The target is an ACT domain-containing protein from a Rhodospirillaceae bacterium. Its site consists of a helix, the exposed edge of a neighbouring beta strand and the loops around them.

Target sequence: MSARTETSQTTEQTDPSAFPEAASHYFQIQTVADPSALSRVMELFAQRSLLPVEVSCKHVCHADGDDLHIHIAINDLCPNIAANLAARMRNIVPVTRVVLEPAEG

Starting 73-residue minibinder: DDSFKEAIRQALLILFEAARNYDKEVEKPARELFGSGEREIEADDGSVYIIKLSYDADEKTATFSIRKKKPPN

Modelled complex:
Amino acid sequence: MSARTETSQTTEQTDPSAFPEAASHYFQIQTVADPSALSRVMELFAQRSLLPVEVSCKHVCHADGDDLHIHIAINDLCPNIAANLAARMRNIVPVTRVVLEPAEG
Amino acid sequence: DDSFKEAIRQALLILFEAARNYDKEVEKPARELFGSGEREIEADDGSVYIIKLSYDADEKTATFSIRKKKPPN
């Protein structure tokens, strides 16, 4: 029973620990009111062929400028992938805040 | 893929119009687009997406959902 051979030749791009289990995630995203911000956020999901279950957008008007508050719900997502998406969103210039939450019941 | 991106673009344009810079005229196009319920968009690869838009005037919130329709096979 010692046939445990792991060939790391061709990078298979597989997480050997696709763990923890996939779950529902919620992204709370605040951006300046800029059309490129929303489009770039949605592109991150499209690049991974991920389809959010729900997207909502609230336009918040302040005396010193307008913001967008974007909430995205997505099912069947590994927490590692969700964290990666949140990190990538934070690198988008118009995006000012990203909070990744577990589902609230 | 290009068809999925186009479906997302159309949904983003509607959401963006509703949320950012449109006055009462945005309500009219959104009502006409989704006034009778959900809308289906067929992608080039044959995938069908269901888009639903709702607008809550009290919360000033535009919400849409996008789901890939699965054939009952």

All the structures and binding effects here come from computer prediction, and none from bench measurements. Each variant is made from, and compared with, the best design so far, called the incumbent.

At the start, the binder's first helix lays F4 on target A46 and L51, L12 on L38 and M42, and L15 on L38 and C57. Its third strand pairs with the target's edge strand, with backbone hydrogen bonds from binder A62 to C57 and binder F64 to V55.

The first variant, R20S, leaves predicted binding about the same. R20, in the loop after the binder's helix, makes a backbone hydrogen bond to target H59. The serine version cannot be placed reliably, so the fate of that bond is unknown. The starting design stays.

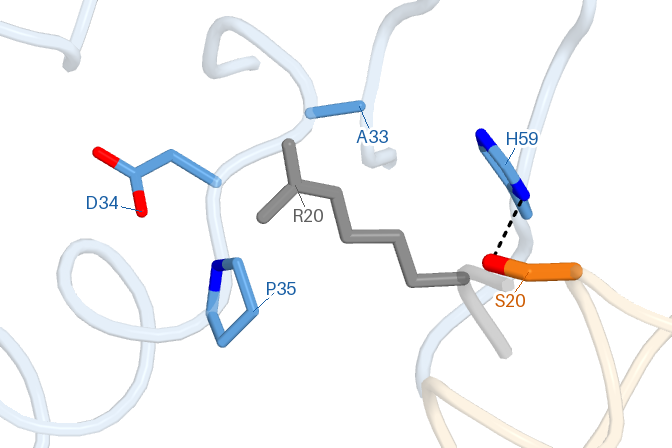
R20S near target A33, D34, P35 and H59, with the old side chain gray, the new one orange and target residues blue. Throughout, dashed lines are the polar contacts of just the one model drawn; only those that persist from model to model count as bonds in the text.

Next come A7M, A18G and N21V together, and predicted binding is much stronger. None of the old residues touches the target consistently. Now the long, flexible M7 lies against target P35, L38 and L68, G18 makes a backbone hydrogen bond to S49, and V21 grazes L51.

The pose also moves. Binder F4 reaches C57 and A11 settles on L38 and M42, while L12 leaves L38 and L15 leaves both L38 and C57. Methionine filling a greasy patch and glycine allowing a close approach are plausible reasons, but their shares cannot be separated. This becomes the incumbent.

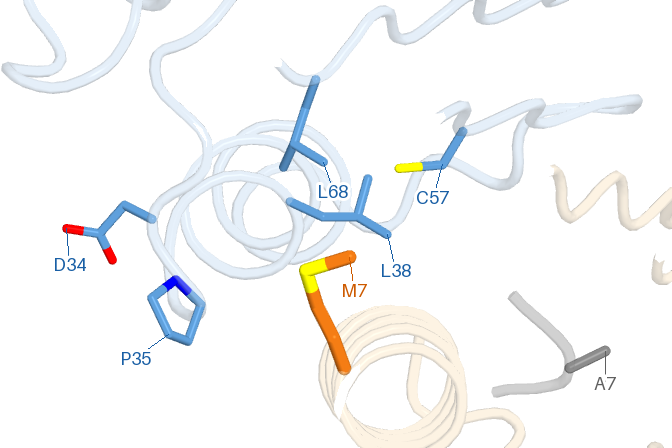
A7M with target D34, P35, L38, C57 and L68, the old binder superimposed on the new pose.

F64K is a far poorer predicted binder. In the binder's pairing strand, F64 both bonds to the backbone of target V55 and covers its side chain. The lysine variant has no trustworthy pose, probably because a charge is costly in this nonpolar spot. F64 stays.

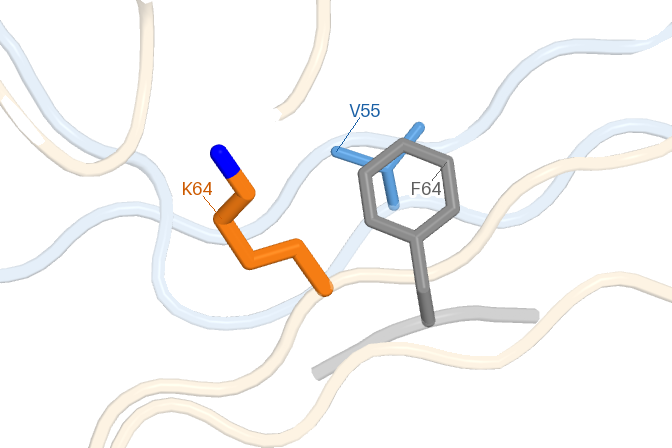
F64K beside target V55, with the variant overlaid on the earlier pose.

With Q10Y, G18Y and E59Q, predicted binding is much weaker. In the incumbent, Q10 brushes target S39, G18 bonds to S49, and loop residue E59 forms a salt bridge with target K58. A tyrosine could crowd the close approach at 18, and glutamine gives up the charge, but no dependable pose emerges to check either idea. The set is dropped.

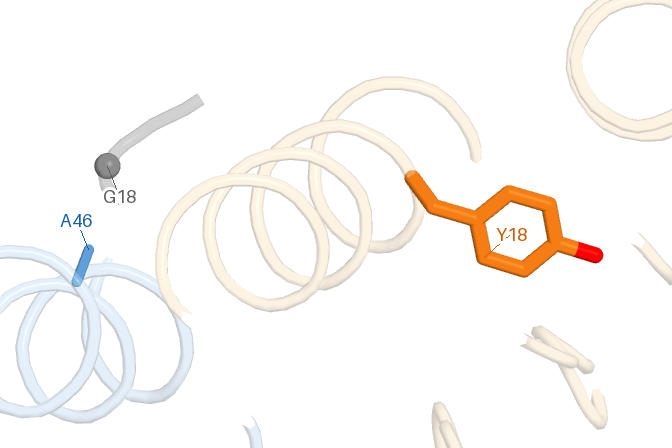
G18Y near target A46, with the variant overlaid on the earlier pose.

Y49E, in the binder's second strand, makes a poorer predicted binder. The tyrosine rests on target L51, whereas glutamate hardly reaches it. A charged carboxylate is presumably a poor substitute for a ring as cover for leucine, and Y49 is retained.

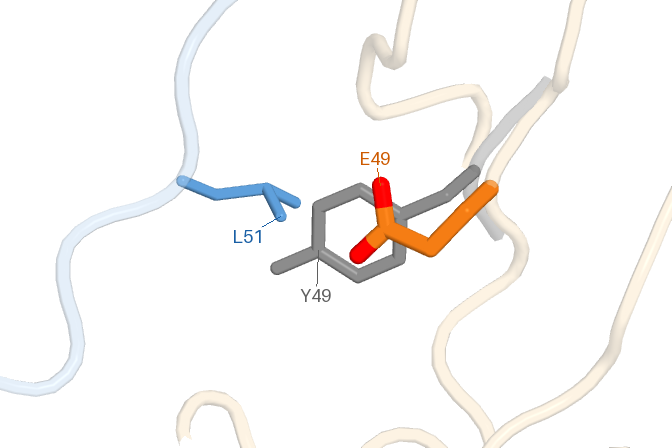
Y49E next to target L51.

For E59Y, predicted binding is essentially unchanged. The salt bridge to target K58 gives way to glancing contacts with K58 and H59, and binder F16 comes off L51. The bridge therefore looks dispensable, as ion pairs at the rim of an interface often are. The incumbent keeps its place.

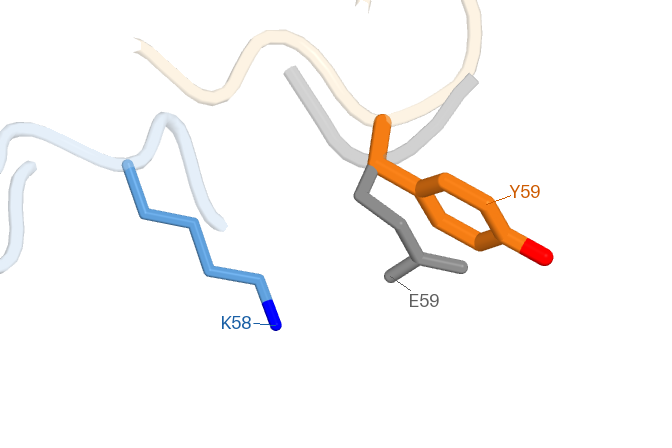
E59Y next to target K58.

T63Y also comes out level in predicted binding. On the binder's pairing strand, threonine sits against target E54 and S56. Tyrosine lies on E54 and hydrogen bonds to it but no longer touches S56, which seems an even trade. It is not adopted.

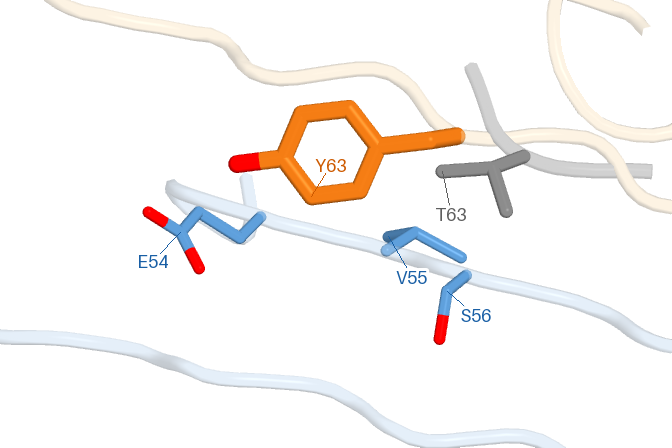
T63Y with target E54, V55 and S56.

Combining A11K, L15M and T61I gives much weaker predicted binding. Beforehand, helix residue A11 nestles against target L38 and M42, L15 covers M42, L51 and P52, and strand residue T61 leans on K58. The variant's placement is uncertain. A long, charged lysine in the alanine's nonpolar niche is my main suspect, though it is not tested alone. All three are discarded.

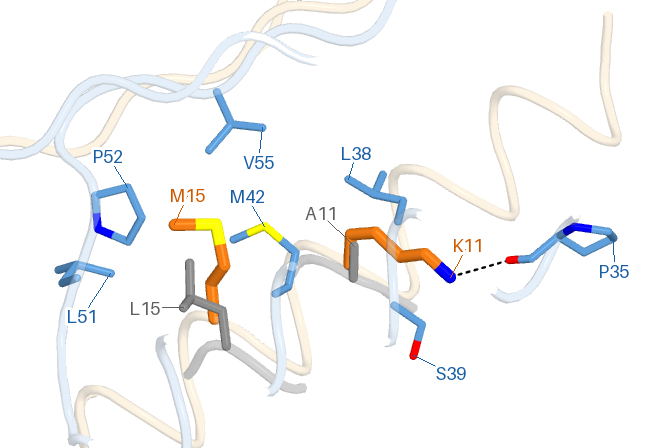
L15M and A11K among target P35, L38, S39, M42, L51, P52 and V55.

The variant with F4H, A11W and G18W is a much poorer predicted binder. It puts a more polar ring where F4 meets target C57 and H59, and tryptophans where small residues face L38, M42 and S49. No convincing complex results. Crowding along the helix is a reasonable guess, and it would fit the earlier variants with large residues at 11 or 18. The incumbent stands.

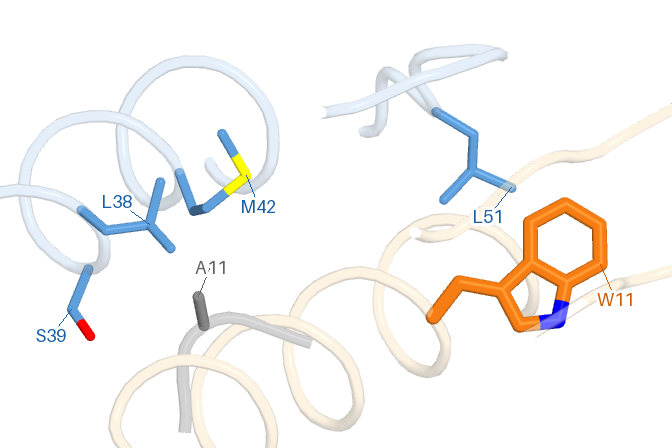
A11W with target L38, S39, M42 and L51, the variant overlaid on the earlier pose.

F4L on its own makes predicted binding far stronger. Leucine touches the same target residues as phenylalanine, C57 and H59, while binder I8 gains contact with L38 and binder K60 stops packing against H59. Those small changes hardly explain so large a gain, but a smaller aliphatic side chain may let this end of the helix seat better. This is the new incumbent.

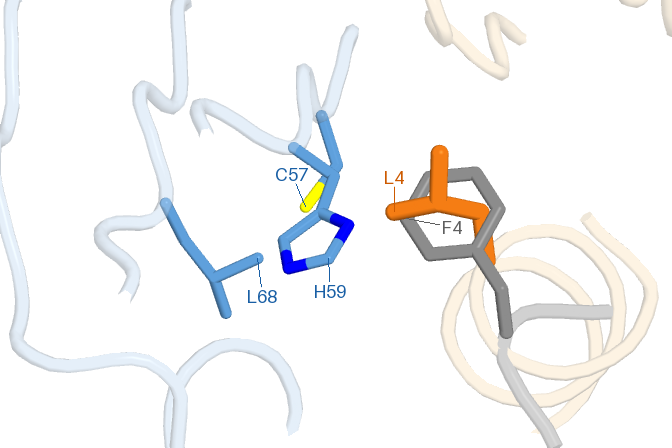
F4L with target C57, H59 and L68.

After F34P, G37E and D44K, predicted binding is much weaker. All three lie in binder loops, with no lasting target contact before or after. Even so, binder L4 loses target H59 and I8 loses L38, while K60 picks up H59 and S65 picks up E54. The effect looks indirect, perhaps because adding a proline or removing a glycine strains the fold. The edits are left behind.

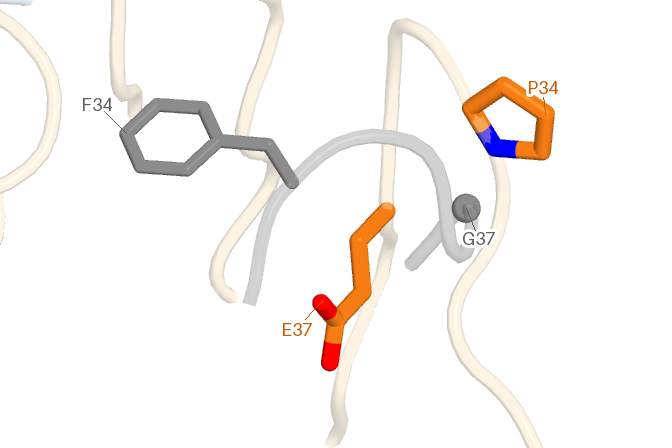
F34P and G37E, with the old binder superimposed on the new pose and no target residue near enough to draw.

I14A, L15H and Y49G together yield a far poorer predicted binder. I14 spans target S39, M42 and E43, whereas alanine only skims S39. Histidine at 15 trades P52 for F45, A46 and L51, keeps M42 and bonds to the L50 backbone. Glycine at 49 abandons L51, which binder K68 now touches, and the bond from G18 to target S49 disappears. Lost nonpolar cover may outweigh the histidine's new contacts. None is kept.

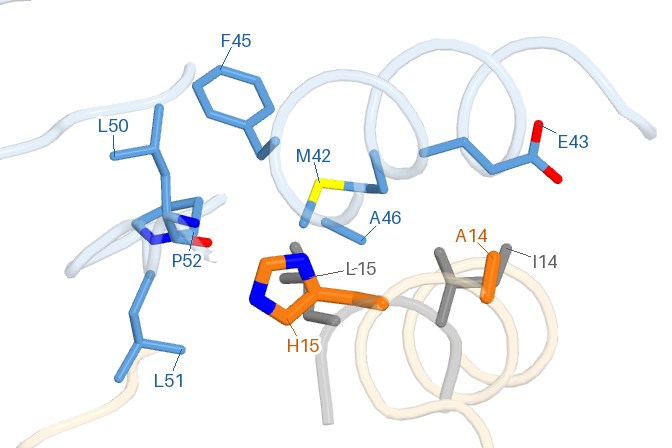
L15H and I14A with target M42, E43, F45, A46, L50, L51 and P52.

Predicted binding is much weaker with L4F, G18A and K60L. F4 still meets target C57 and H59, A18 touches A46 in place of the S49 bond, and L60 keeps its backbone pairing with H59 while also leaning on it. Binder I8 moves from L38 to C57, F64 gains L38, and I66 loses its backbone bond to V53. Undoing F4L probably accounts for some of the drop, so the other edits cannot be judged individually. The incumbent remains.

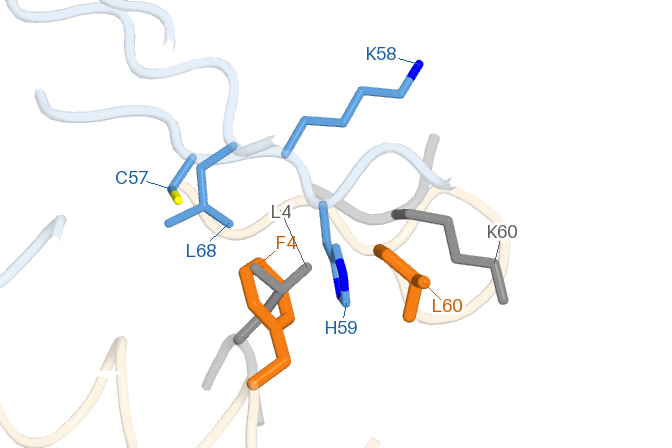
L4F and K60L with target C57, K58, H59 and L68.

The combination of I8V, G18M and K60R is a much poorer predicted binder. V8 only grazes target M42 where I8 lay on L38, M18 has no regular contact in place of the S49 bond, and R60 preserves the backbone pairing with H59. The pose changes too: binder L4 leaves C57 and H59 for L51, M7 leaves P35, and K5 and L12 land on A46 and M42. This resembles the starting arrangement, suggesting that G18 or I8 helps hold the helix in its newer one. The variant is set aside.

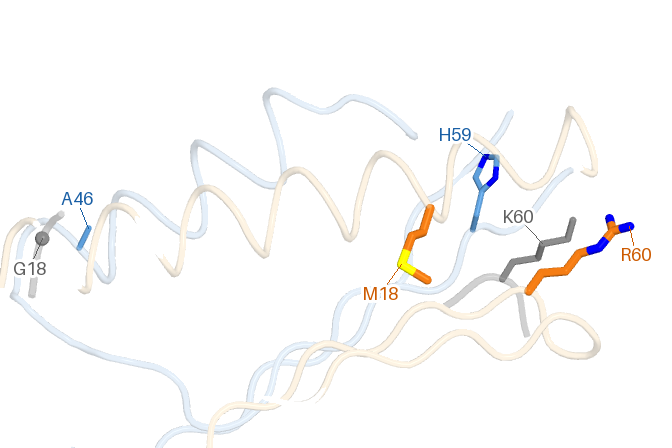
K60R and G18M with target A46 and H59.

With L15V, E59K and F64M, predicted binding is weaker. V15 keeps target M42 and P52 and adds L51. M64 retains both the backbone bond and the packing at V55, which binder I8 now also touches. K59 forfeits the salt bridge and sits near the like-charged target K58. Since E59Y removed that bridge at no evident cost, repulsion or the smaller nonpolar side chains are likelier causes. These edits are not carried forward.

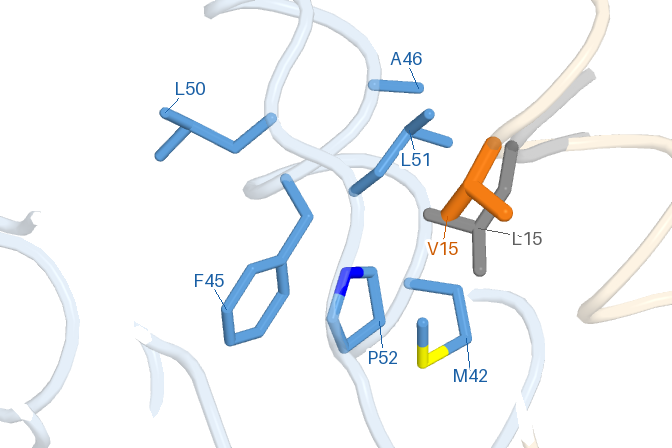
L15V with target M42, F45, A46, L50, L51 and P52.

Q10N, A19S and I66L make a far poorer predicted binder. N10 brushes target S39 as glutamine did, S19 stays on L51, and L66 keeps the backbone bond to V53 while adding contact with L51. The contacts do not explain the loss, although asparagine and serine both favor helices less than the residues they replace. The incumbent is unchanged.

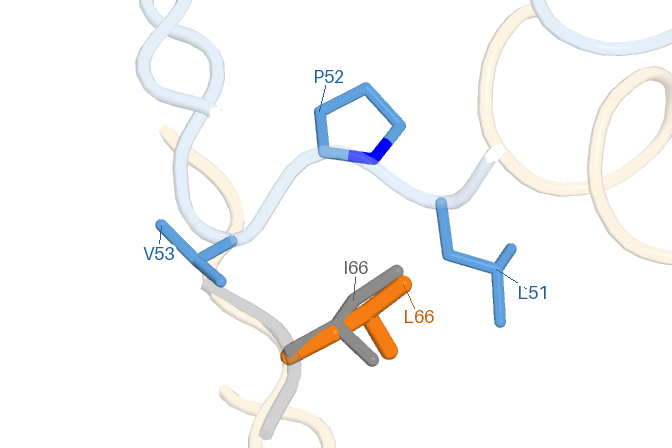
I66L with target L51, P52 and V53.

The best design overall carries F4L, A7M, A18G and N21V. It is a far better predicted binder than the start, and its interface is modelled with confidence.

Final sequence: DDSLKEMIRQALLILFEGARVYDKEVEKPARELFGSGEREIEADDGSVYIIKLSYDADEKTATFSIRKKKPPN

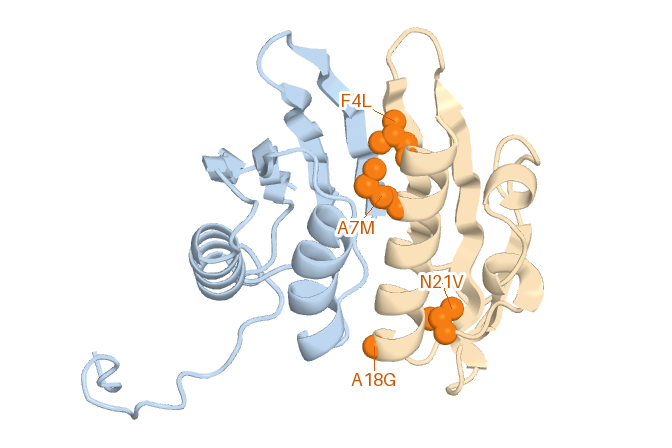
The final complex, with the target pale blue, the binder pale orange and side chains that differ from the start as orange spheres.

For this target, the predictions favor a paired strand beside a closely fitted, mostly nonpolar helix. Binder K60, A62, F64 and I66 bond through their backbones to target H59, C57, V55 and V53, and position 64 does best with a large nonpolar side chain over V55.

Along the binder's helix, leucine is favored over phenylalanine at 4, against target C57 and H59. M7, I8, I14 and L15 cover the patch formed by P35, L38, M42, P52 and L68, while A19 and the ring of Y49 cover L51. Small residues appear to suit 11 and 18, with glycine at 18 bonding to target S49, though both positions were only changed alongside others.

The predictions argue against charges facing target V55 or L51 and, less directly, against bulk at binder 11 and 18 or casual changes to distant loops. Binder positions 59 and 63 each accept tyrosine, and neither the salt bridge at 59 nor the extra hydrogen bond at 63 brings a clear predicted benefit.